# Antibody recognition of a Streptomyces DUF5666 protein

The target is a DUF5666 domain-containing protein from Streptomyces, possibly represented here by a single domain.

Target sequence: MTARQSLTEAVQRAASRAVAQEAPGWLIATVTATYADGTVDIATSRGPVEKVRRLKSYSTPAVGDMVKVDYNSDGNWIVAGSLATS

Its binding site combines strands with adjoining loops and is approached by an antibody Fv.

Starting Fv: VH: QITLKESGPTLVKPTQTLTLTCTFSGFSFDIGYVGISWIRQPPGKALEWLALIFALDGKNNNPSLKSRLTVTKDTSKNQVVLTMTNMDPVDTATYYCARFLSKIGFGYWGQGTLVTVSS VL: DIQMTQSPSSLSTSVGDRVTITCRASQGIGRHFAWYQQKPGKAPKLLIYEYDKLQSGVASRFSGSGSGTDFTFTISSLQPEDVATYFCQQYGYTPLTFGQGTKLEIK

Folding the sequences together gives this model.
């Protein structure tokens, strides 16, 4: 492997790692707790997240709701709303 | 038809670990909005919620018992298992498993199993 | 934790009478509120969910009402088979909590 090829592969690995860690995205989660301050706890495929804020349009949070959760590179996590069950 | 049934020991000595199995049928547990819960009722007393588990794992245990409780699932066997460590005579109760939906609460219950903790 | 306080703790009345049981939450809980019936030696049976919705297969003499912290369960005309203990429950906040129960008997 030439020095130029090795540097290129290192840059690609760093860029891929940065996108995976910092890119905005969303996931599906299950609400596991609700709190009077308007936050919820969620269970995700990446593990639990506690005290997540929710949009006002998700006005009746409940334990057991499946929800869409948005996140961005600034560390903001927001429950966007619950999925229909019927 | 939806059914749930609790199985496990009915007599446990103090300090032992209780393991109860909930076997269910008539619904899919792998859908994220369906939960299985453990609830107990000491003789003559109120129901106490113990734990709730969904297809995605998370913190679902009653905080007052959190360090003693483990709930696991085996969706291929349609089973949910409760493990409760360091049993004490005050833990004597009928233990139920029940199906949970966020819109409805606990619509379907097992028949319950009485677990007595005594030496 | 949200405490659920039922009133009365026991009630004795006659067949055909209107029965009213109340449940108060220690703080506002929204609409995730249920009523259960439990007969001796049996598991609870869900009667009312979302505070005022009748579960499928439950007789129409059962009803629920309320909002916020105060909830009411009513049997419009008591039948002999309604002898049981009735529990309220909130399922909006963890830990999920139940009322202590109201034992209903016939005179």
């Amino acid at each position: 492997m030439t020095a130029r090829q090795s540097l290129t592969e290192a840059v690609q690995r760093a860029a891929s790692r940065a996108v995976a860690q910092e890119a905005p995205g969303w996931l599906i989660a299950t609400v596991t707790a609700t709190y009077a301050d308007g936050t919820v706890d969620i269970a995700t495929s990446r593990g639990p997240v506690e005290k997540v804020r929710r949009l006002k349009s998700y006005s009746t949070p409940a334990v057991g709701d499946m929800v869409k959760v948005d996140y961005n590179s600034d560390g903001n996590w927001i429950v966007a709303g619950s999925l229909a069950t019927s | 038809q939806i059914t749930l049934k609790e199985s496990g020991p009915t007599l446990v000595k103090p300090t032992q670990t209780l393991t109860l199995t909930c076997t269910f049928s008539g619904f899919s547990f792998d859908i994220g909005y369906v939960g299985i819960s453990w609830i107990r009722q000491p003789p003559g007393k109120a129901l106490e919620w113990l734990a709730l588990i969904f297809a995605l794992d998370g913190k679902n245990n009653n905080p007052s018992l959190k360090s003693r409780l483990t709930v696991t699932k085996d969706t291929s066997k349609n089973q949910v298992v409760l493990t409760m460590t360091n049993m004490d005579p005050v833990d004597t109760a009928t233990y139920y498993c029940a199906r949970f939906l966020s819109k409805i609460g606990f619509g379907y219950w097992g028949q319950g199993t009485l677990v007595t903790v005594s030496s | 934790d949200i405490q659920m306080t039922q009133s009365p703790s026991s009630l004795s009345t006659s067949v055909g009478d209107r029965v009213t049981i109340t449940c108060r939450a220690s703080q506002g809980i929204g609409r995730h509120f249920a009523w259960y019936q439990q007969k001796p030696g049996k598991a609870p049976k869900l009667l009312i969910y979302e505070y005022d919705k009748l579960q499928s297969g439950v007789a129409s003499r059962f009803s629920g009402s309320g909002s916020g912290t105060d909830f009411t369960f009513t049997i419009s005309s008591l039948q002999p088979e309604d002898v049981a203990t009735y529990f309220c429950q909130q399922y909006g906040y963890t830990p999920l909590t139940f009322g202590q129960g109201t034992k209903l008997e016939i005179k």

The site includes target Thr30 to Ala36 and Thr60 to Met66, with Ala43 and Thr85 nearby. Numbering is sequential along each chain, and antibody residues are marked heavy or light. Every complex described is a computed model, and every outcome is a prediction drawn from such models rather than a measurement. Each round modifies the running best.

## The heavy-chain loops and their light-chain neighbours

Round 1 combines heavy Leu56Ser, heavy Ser102Arg and light His32Phe. The leucine grazes the target around Thr30 and Ala43, the serine lies against target Gly64 and hydrogen-bonds to Asp65, and the histidine rests on target Ala62. If these substitutions are introduced, the predicted verdict is impairment. No reliable pose emerges to show which is responsible.

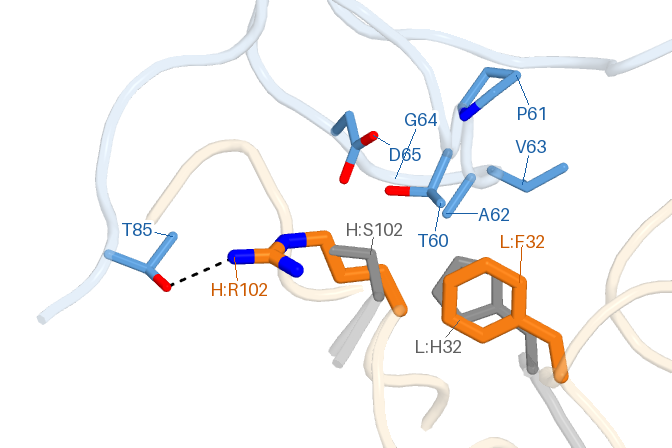
Heavy Ser102Arg and light His32Phe near target Ala62, Gly64 and Asp65, with old side chains gray, new ones orange and target residues blue. The close-ups each come from a single predicted structure, whose polar contacts are dashed; some don't hold up in repeat predictions, and the text doesn't count them.

Round 2 makes heavy Tyr33Met, replacing a ring that contacts target Met66 and Thr85. Predicted affinity turns out essentially unchanged, and the starting design is retained. Methionine keeps only the Met66 contact, suggesting that the ring is dispensable.

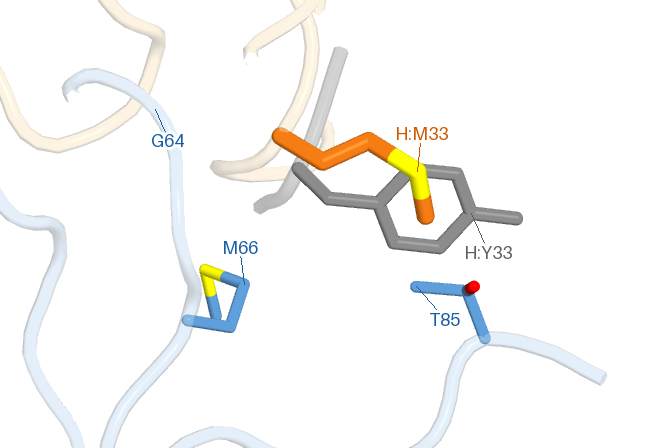
Heavy Tyr33Met beside target Gly64, Met66 and Thr85.

Round 3 joins heavy Gly58Trp, heavy Ser102Arg and light Gly92Ser. Heavy Gly58 skims target Ala43, heavy Ser102 bonds to target Asp65, and the backbone of light Gly92 hydrogen-bonds to target Thr34. Swap these in and the antibody ends up a weaker predicted binder. Its placement is uncertain, although either bulky newcomer could crowd the interface.

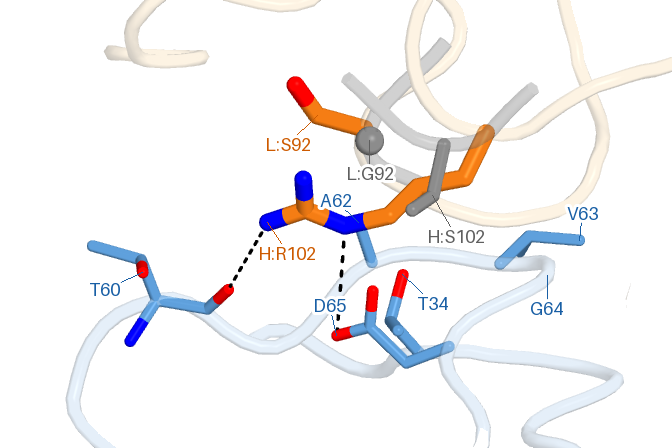
Heavy Ser102Arg and light Gly92Ser with target Thr34, Gly64 and Asp65.

Round 4 pairs heavy Asp57Ile with heavy Lys103Thr, at positions that only brush target Ala43 and Thr85, respectively. The prediction reads as probably a worse binder. Both charges disappear, but without a dependable pose the contacts offer no explanation.

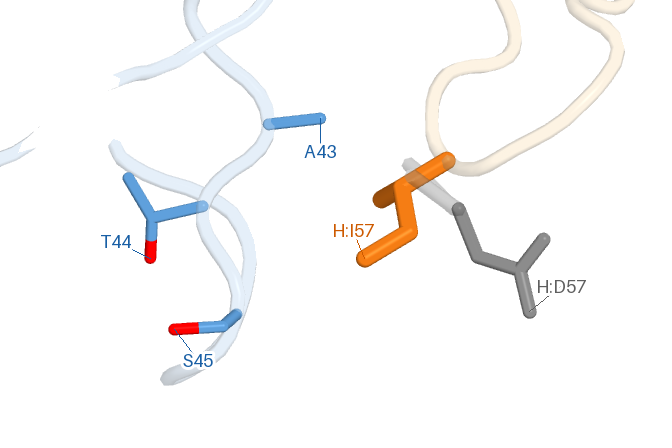
Heavy Asp57Ile near target Ala43, Thr44 and Ser45.

## Light-chain CDR3 and CDR1

Round 5 makes light Tyr93Trp, where tyrosine lies against target Thr34 and Tyr35. Applied to the running best, it is predicted to be neutral and is not kept. Another aromatic ring may serve equally well, though its position is unresolved.

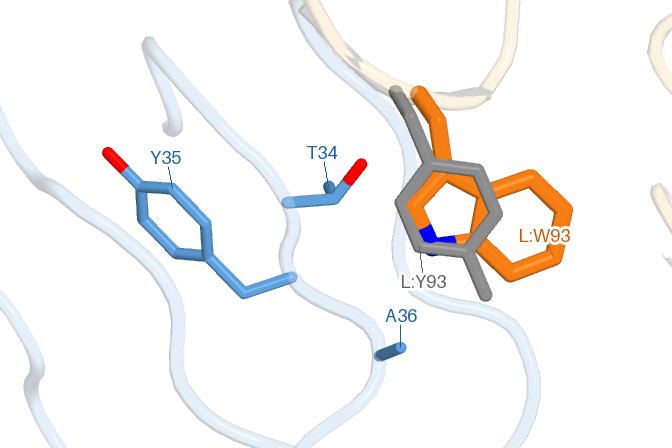
Light Tyr93Trp beside target Thr34, Tyr35 and Ala36.

Round 6 tests light Thr94Leu at a contact with target Ala33. If leucine is introduced, the computed verdict is weaker binding. The complex cannot be modelled with confidence, but the space may suit a small polar residue better than a longer hydrophobic one.

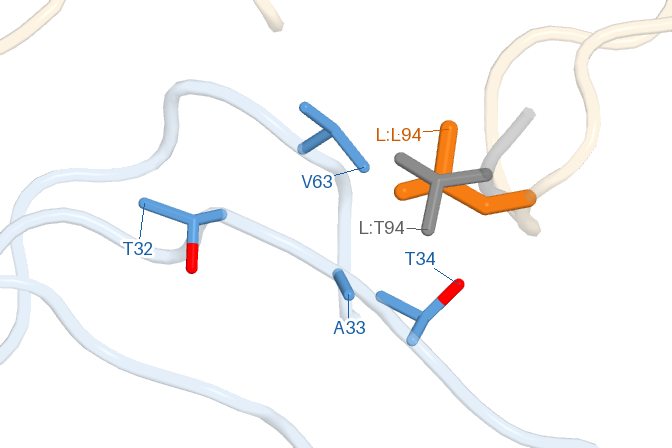
Light Thr94Leu among target Thr32, Ala33, Thr34 and Val63.

Round 7 makes light His32Leu, replacing the ring that rests on target Ala62. Predicted affinity turns out far higher, and this becomes the running best. Leucine contacts both target Thr60 and Ala62. Elsewhere, heavy Lys103 gains contact with target Ala62 and a salt bridge to Asp65, while light Tyr93 reaches target Ala36. A medium-sized aliphatic side chain plausibly fits the methyl groups of this target loop and lets neighbouring antibody loops settle.

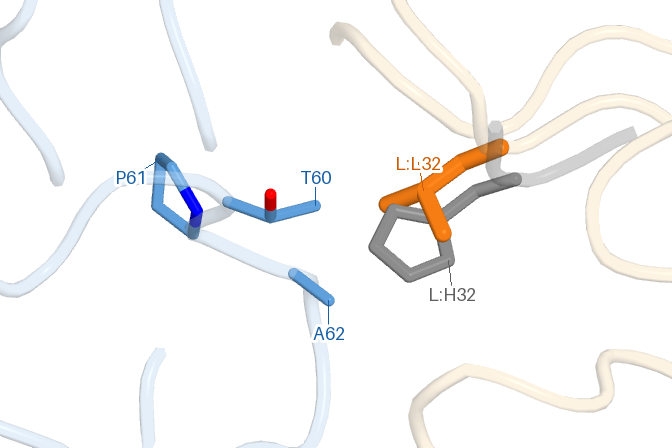
Light His32Leu beside target Thr60, Pro61 and Ala62.

## Contacts around target Gly64 and Tyr35

Round 8 combines heavy Gly32Asn, Phe54Tyr and Ser102Asp. The glycine grazes target Thr30 and Met66, the phenylalanine covers target Thr30, Val63 and Gly64, and the serine bonds to target Asp65. With these swapped in, the antibody ends up a far weaker predicted binder. No trustworthy pose results. Repulsion between the new aspartate and target Asp65 is plausible, but that substitution is not isolated.

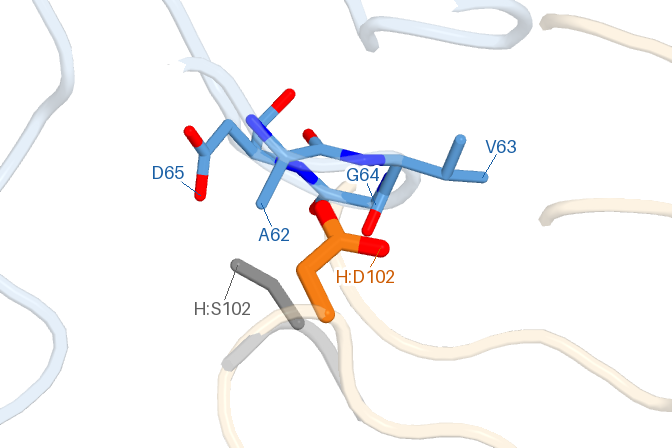
Heavy Ser102Asp, laid onto the earlier design's pose, near target Gly64 and Asp65.

Round 9 introduces heavy Phe54Val, Leu56Val and Lys59Asn. It removes the same phenylalanine ring, along with side chains marginally touching target Thr30 and Thr32, respectively. The model marks this as probably a much worse binder. The new geometry is unclear, though valine may be too short to cover the surface beneath the ring.

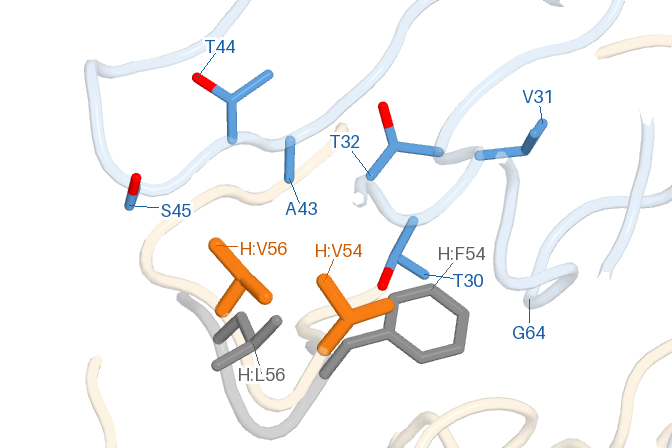
Heavy Phe54Val and Leu56Val near target Thr30, Thr32, Ala43 and Gly64.

Round 10 makes light Tyr93Asn, where the ring now spans target Thr34, Tyr35 and Ala36. Applied to the running best, it disfavors predicted binding. The new residue hydrogen-bonds to target Thr34 through its backbone but loses the ring's packing, and heavy Lys103 leaves target Ala62. The hydrogen bond apparently cannot replace the buried surface.

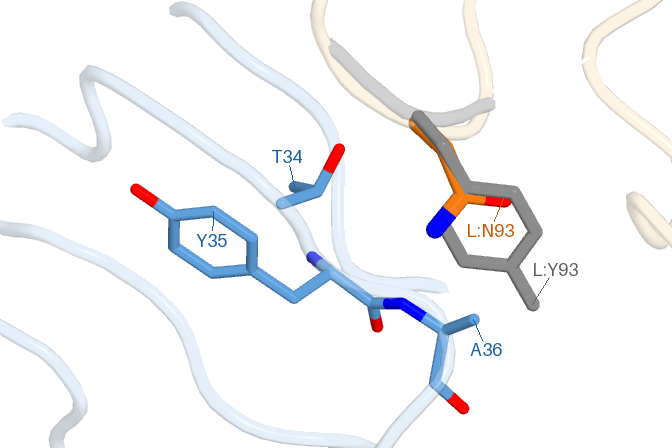
Light Tyr93Asn with target Thr34, Tyr35 and Ala36.

Round 11 removes that same side chain entirely with light Tyr93Gly. If glycine is introduced, the predicted verdict is severe impairment. It scarcely reaches target Thr34, and the losses spread: heavy Lys103 leaves target Ala62, light Leu32 leaves target Thr60, and light Thr94 loses its backbone bond with target Thr34. Taken with the tryptophan and asparagine results, this suggests that a large ring here supports the wider interface.

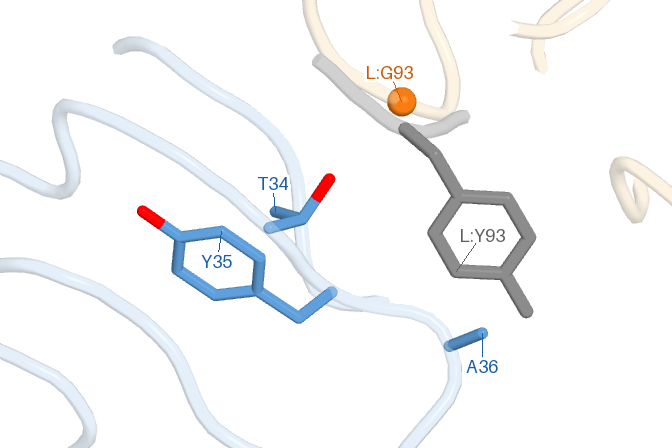
Light Tyr93Gly with target Thr34, Tyr35 and Ala36.

## The target Thr60 loop and adjacent strands

Round 12 pairs heavy Ser102Asn with light Leu32Thr. The serine engages target Gly64 and Asp65, and the leucine target Thr60 and Ala62. Computed affinity turns out far lower. No pose is well defined, so crowding by asparagine and the shorter reach of threonine both remain possible causes.

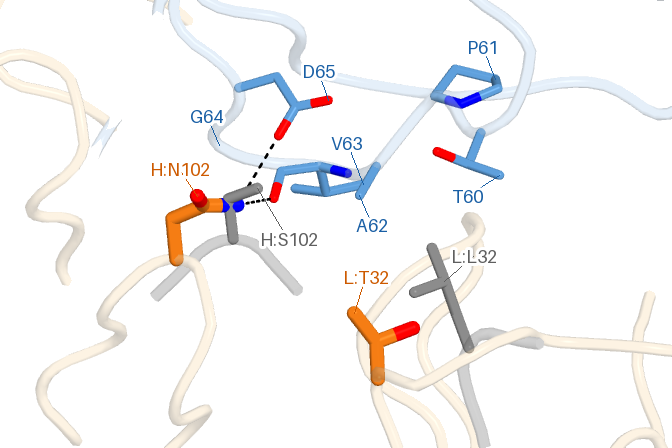
Heavy Ser102Asn and light Leu32Thr along target Thr60 to Asp65.

Round 13 combines heavy Gly58Ala, Asn60Ser and Lys103Arg. The glycine skims target Thr32 and Ala43, and the asparagine hydrogen-bonds to the target Thr32 backbone. The lysine contacts target Thr60 and Ala62 and pairs with Asp65. Swap these in and the antibody ends up a stronger predicted binder, becoming the running best.

Alanine now meets target Thr30, while serine keeps the backbone bond and packs against target Thr32. Arginine preserves the salt bridge and Ala62 contact and hydrogen-bonds to the target Thr60 backbone. Light Thr94 gains a backbone bond to target Thr34, although heavy Phe100 loses target Val63. Closer packing and arginine's additional hydrogen-bond donors may both contribute, but their effects cannot be separated.

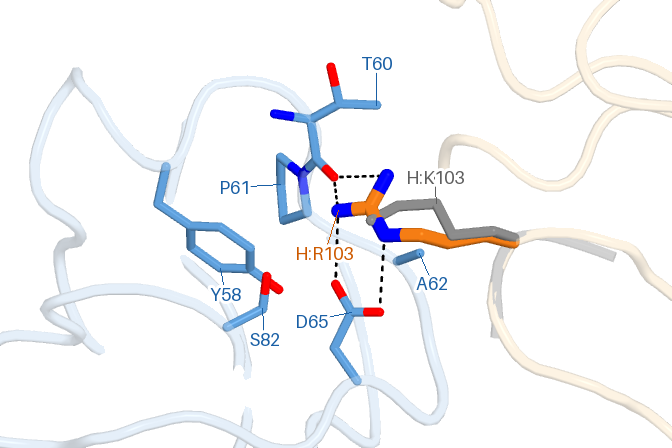
Heavy Lys103Arg among target Tyr58, Thr60, Ala62, Asp65 and Ser82.

## Heavy-chain CDR1 and the interface margins

Round 14 introduces heavy Tyr33Arg, light Tyr51Ala and light Leu96Phe. Heavy Tyr33 contacts target Thr85, whereas neither light residue has a steady target partner. Applied to the running best, the set is neutral in the prediction and is not retained. Arginine keeps the Thr85 contact, light Phe96 and heavy Phe100 meet target Val63, and heavy Arg103 gains a hydrogen bond to target Thr60. However, light Arg31 and Leu32 lose target Thr60, and light Thr94 loses a backbone bond to target Thr34. Gains and losses may cancel.

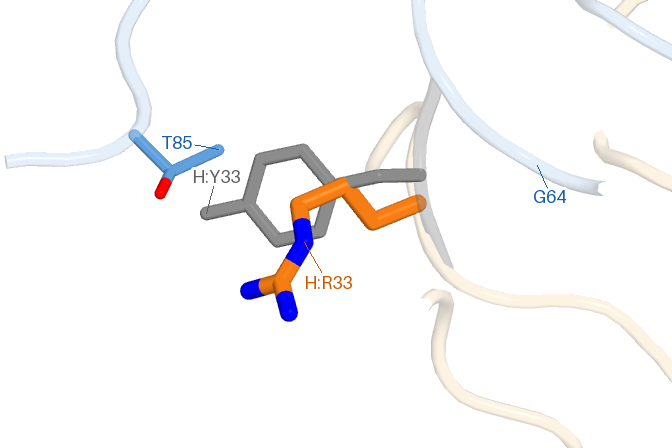
Heavy Tyr33Arg near target Gly64 and Thr85.

Round 15 combines heavy Tyr33Glu, heavy Ala58Gly and light Ile29Val. The tyrosine touches target Thr85 and the alanine target Thr30, while the isoleucine makes no persistent target contact. The prediction is probably a worse binder. Glutamate contacts target Met66 and Thr85, and heavy Phe100 regains target Val63, but glycine gives up target Thr30. The lost methyl group or the added negative charge could be responsible.

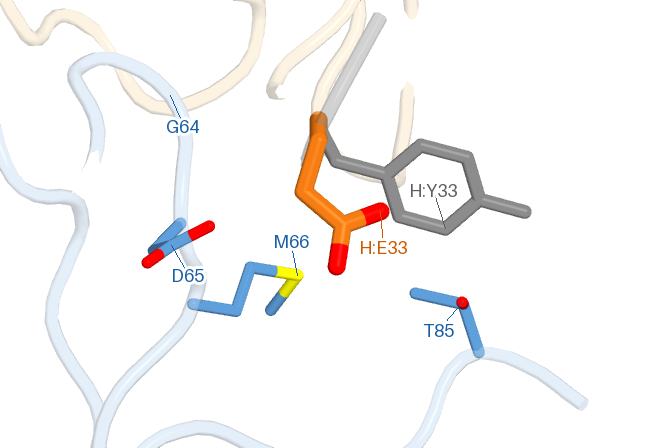
Heavy Tyr33Glu near target Asp65, Met66 and Thr85.

Round 16 joins heavy Gly32Ile, heavy Phe54Leu and light Gly92Ser. Heavy Gly32 brushes target Thr30, Gly64 and Met66, heavy Phe54 covers target Thr30, Val63 and Gly64, and light Gly92 bonds to target Thr34. If these are introduced, the computed verdict is little change, and the running best stands. Isoleucine settles against target Met66, leucine retains only target Gly64, and serine preserves the backbone bond. The new packing may offset the loss of the ring.

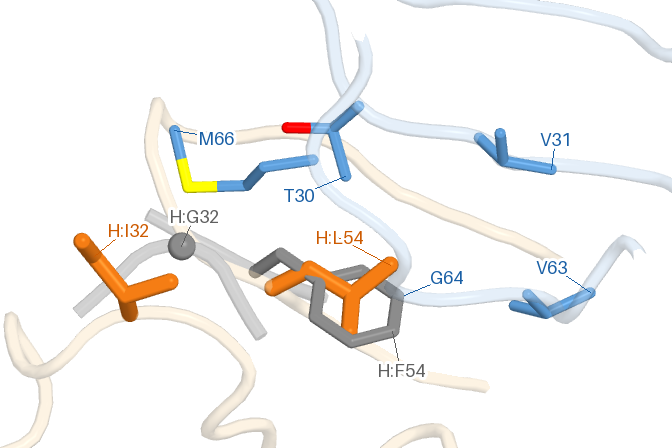
Heavy Phe54Leu and Gly32Ile with target Thr30, Val63, Gly64 and Met66.

Round 17 pairs heavy Tyr33Arg, at the target Thr85 contact, with light Gly30Thr, at a position lacking stable target contact. Predicted affinity turns out higher, and both are kept. Arginine maintains the Thr85 contact, and threonine just grazes target Thr60. These small differences do not explain the gain, and neither substitution is tested alone.

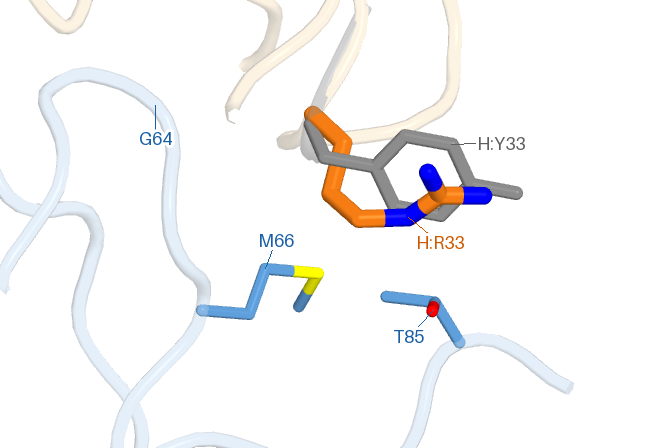
Heavy Tyr33Arg beside target Gly64, Met66 and Thr85.

## The assembled interface

The overall best design carries heavy Tyr33Arg, Gly58Ala, Asn60Ser and Lys103Arg with light Gly30Thr and His32Leu. It is predicted to bind far better than the starting Fv, and its interface is modelled with confidence.

Final Fv: VH: QITLKESGPTLVKPTQTLTLTCTFSGFSFDIGRVGISWIRQPPGKALEWLALIFALDAKSNNPSLKSRLTVTKDTSKNQVVLTMTNMDPVDTATYYCARFLSRIGFGYWGQGTLVTVSS VL: DIQMTQSPSSLSTSVGDRVTITCRASQGITRLFAWYQQKPGKAPKLLIYEYDKLQSGVASRFSGSGSGTDFTFTISSLQPEDVATYFCQQYGYTPLTFGQGTKLEIK

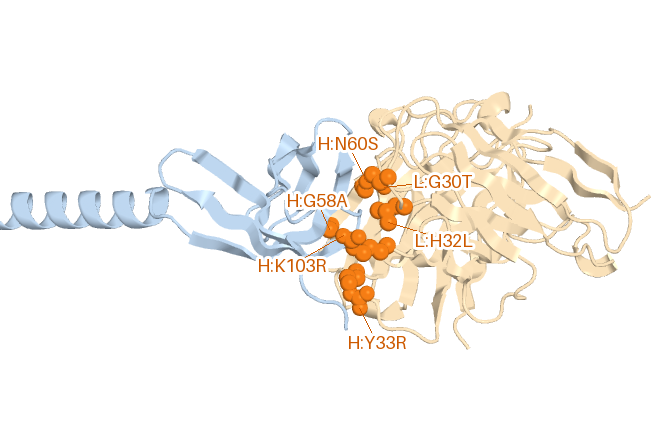
The whole final complex, with the target pale blue, the antibody pale orange and side chains that differ from the start as orange spheres.

The predictions most clearly favor leucine at light 32, against target Thr60 and Ala62, and a large aromatic residue at light 93, where tyrosine meets target Tyr35 and Ala36. They prefer threonine to leucine at light 94, which rests on target Ala33 and, like light 92, bonds to target Thr34 through its backbone.

On the less direct evidence of combined substitutions, they favor arginine at heavy 103 and serine at heavy 102 to engage target Asp65. They also favor compact alanine and serine at heavy 58 and 60, against target Thr30 and Thr32, and a substantial hydrophobic side chain at heavy 54, over target Gly64. Heavy 33, near target Thr85, accommodates tyrosine, methionine or arginine.

The predictions argue against a small residue at light 93 and against leucine at light 94. Larger or acidic replacements for heavy Ser102 also appear best avoided, since every variant carrying one is predicted to bind worse, although each contains other substitutions too.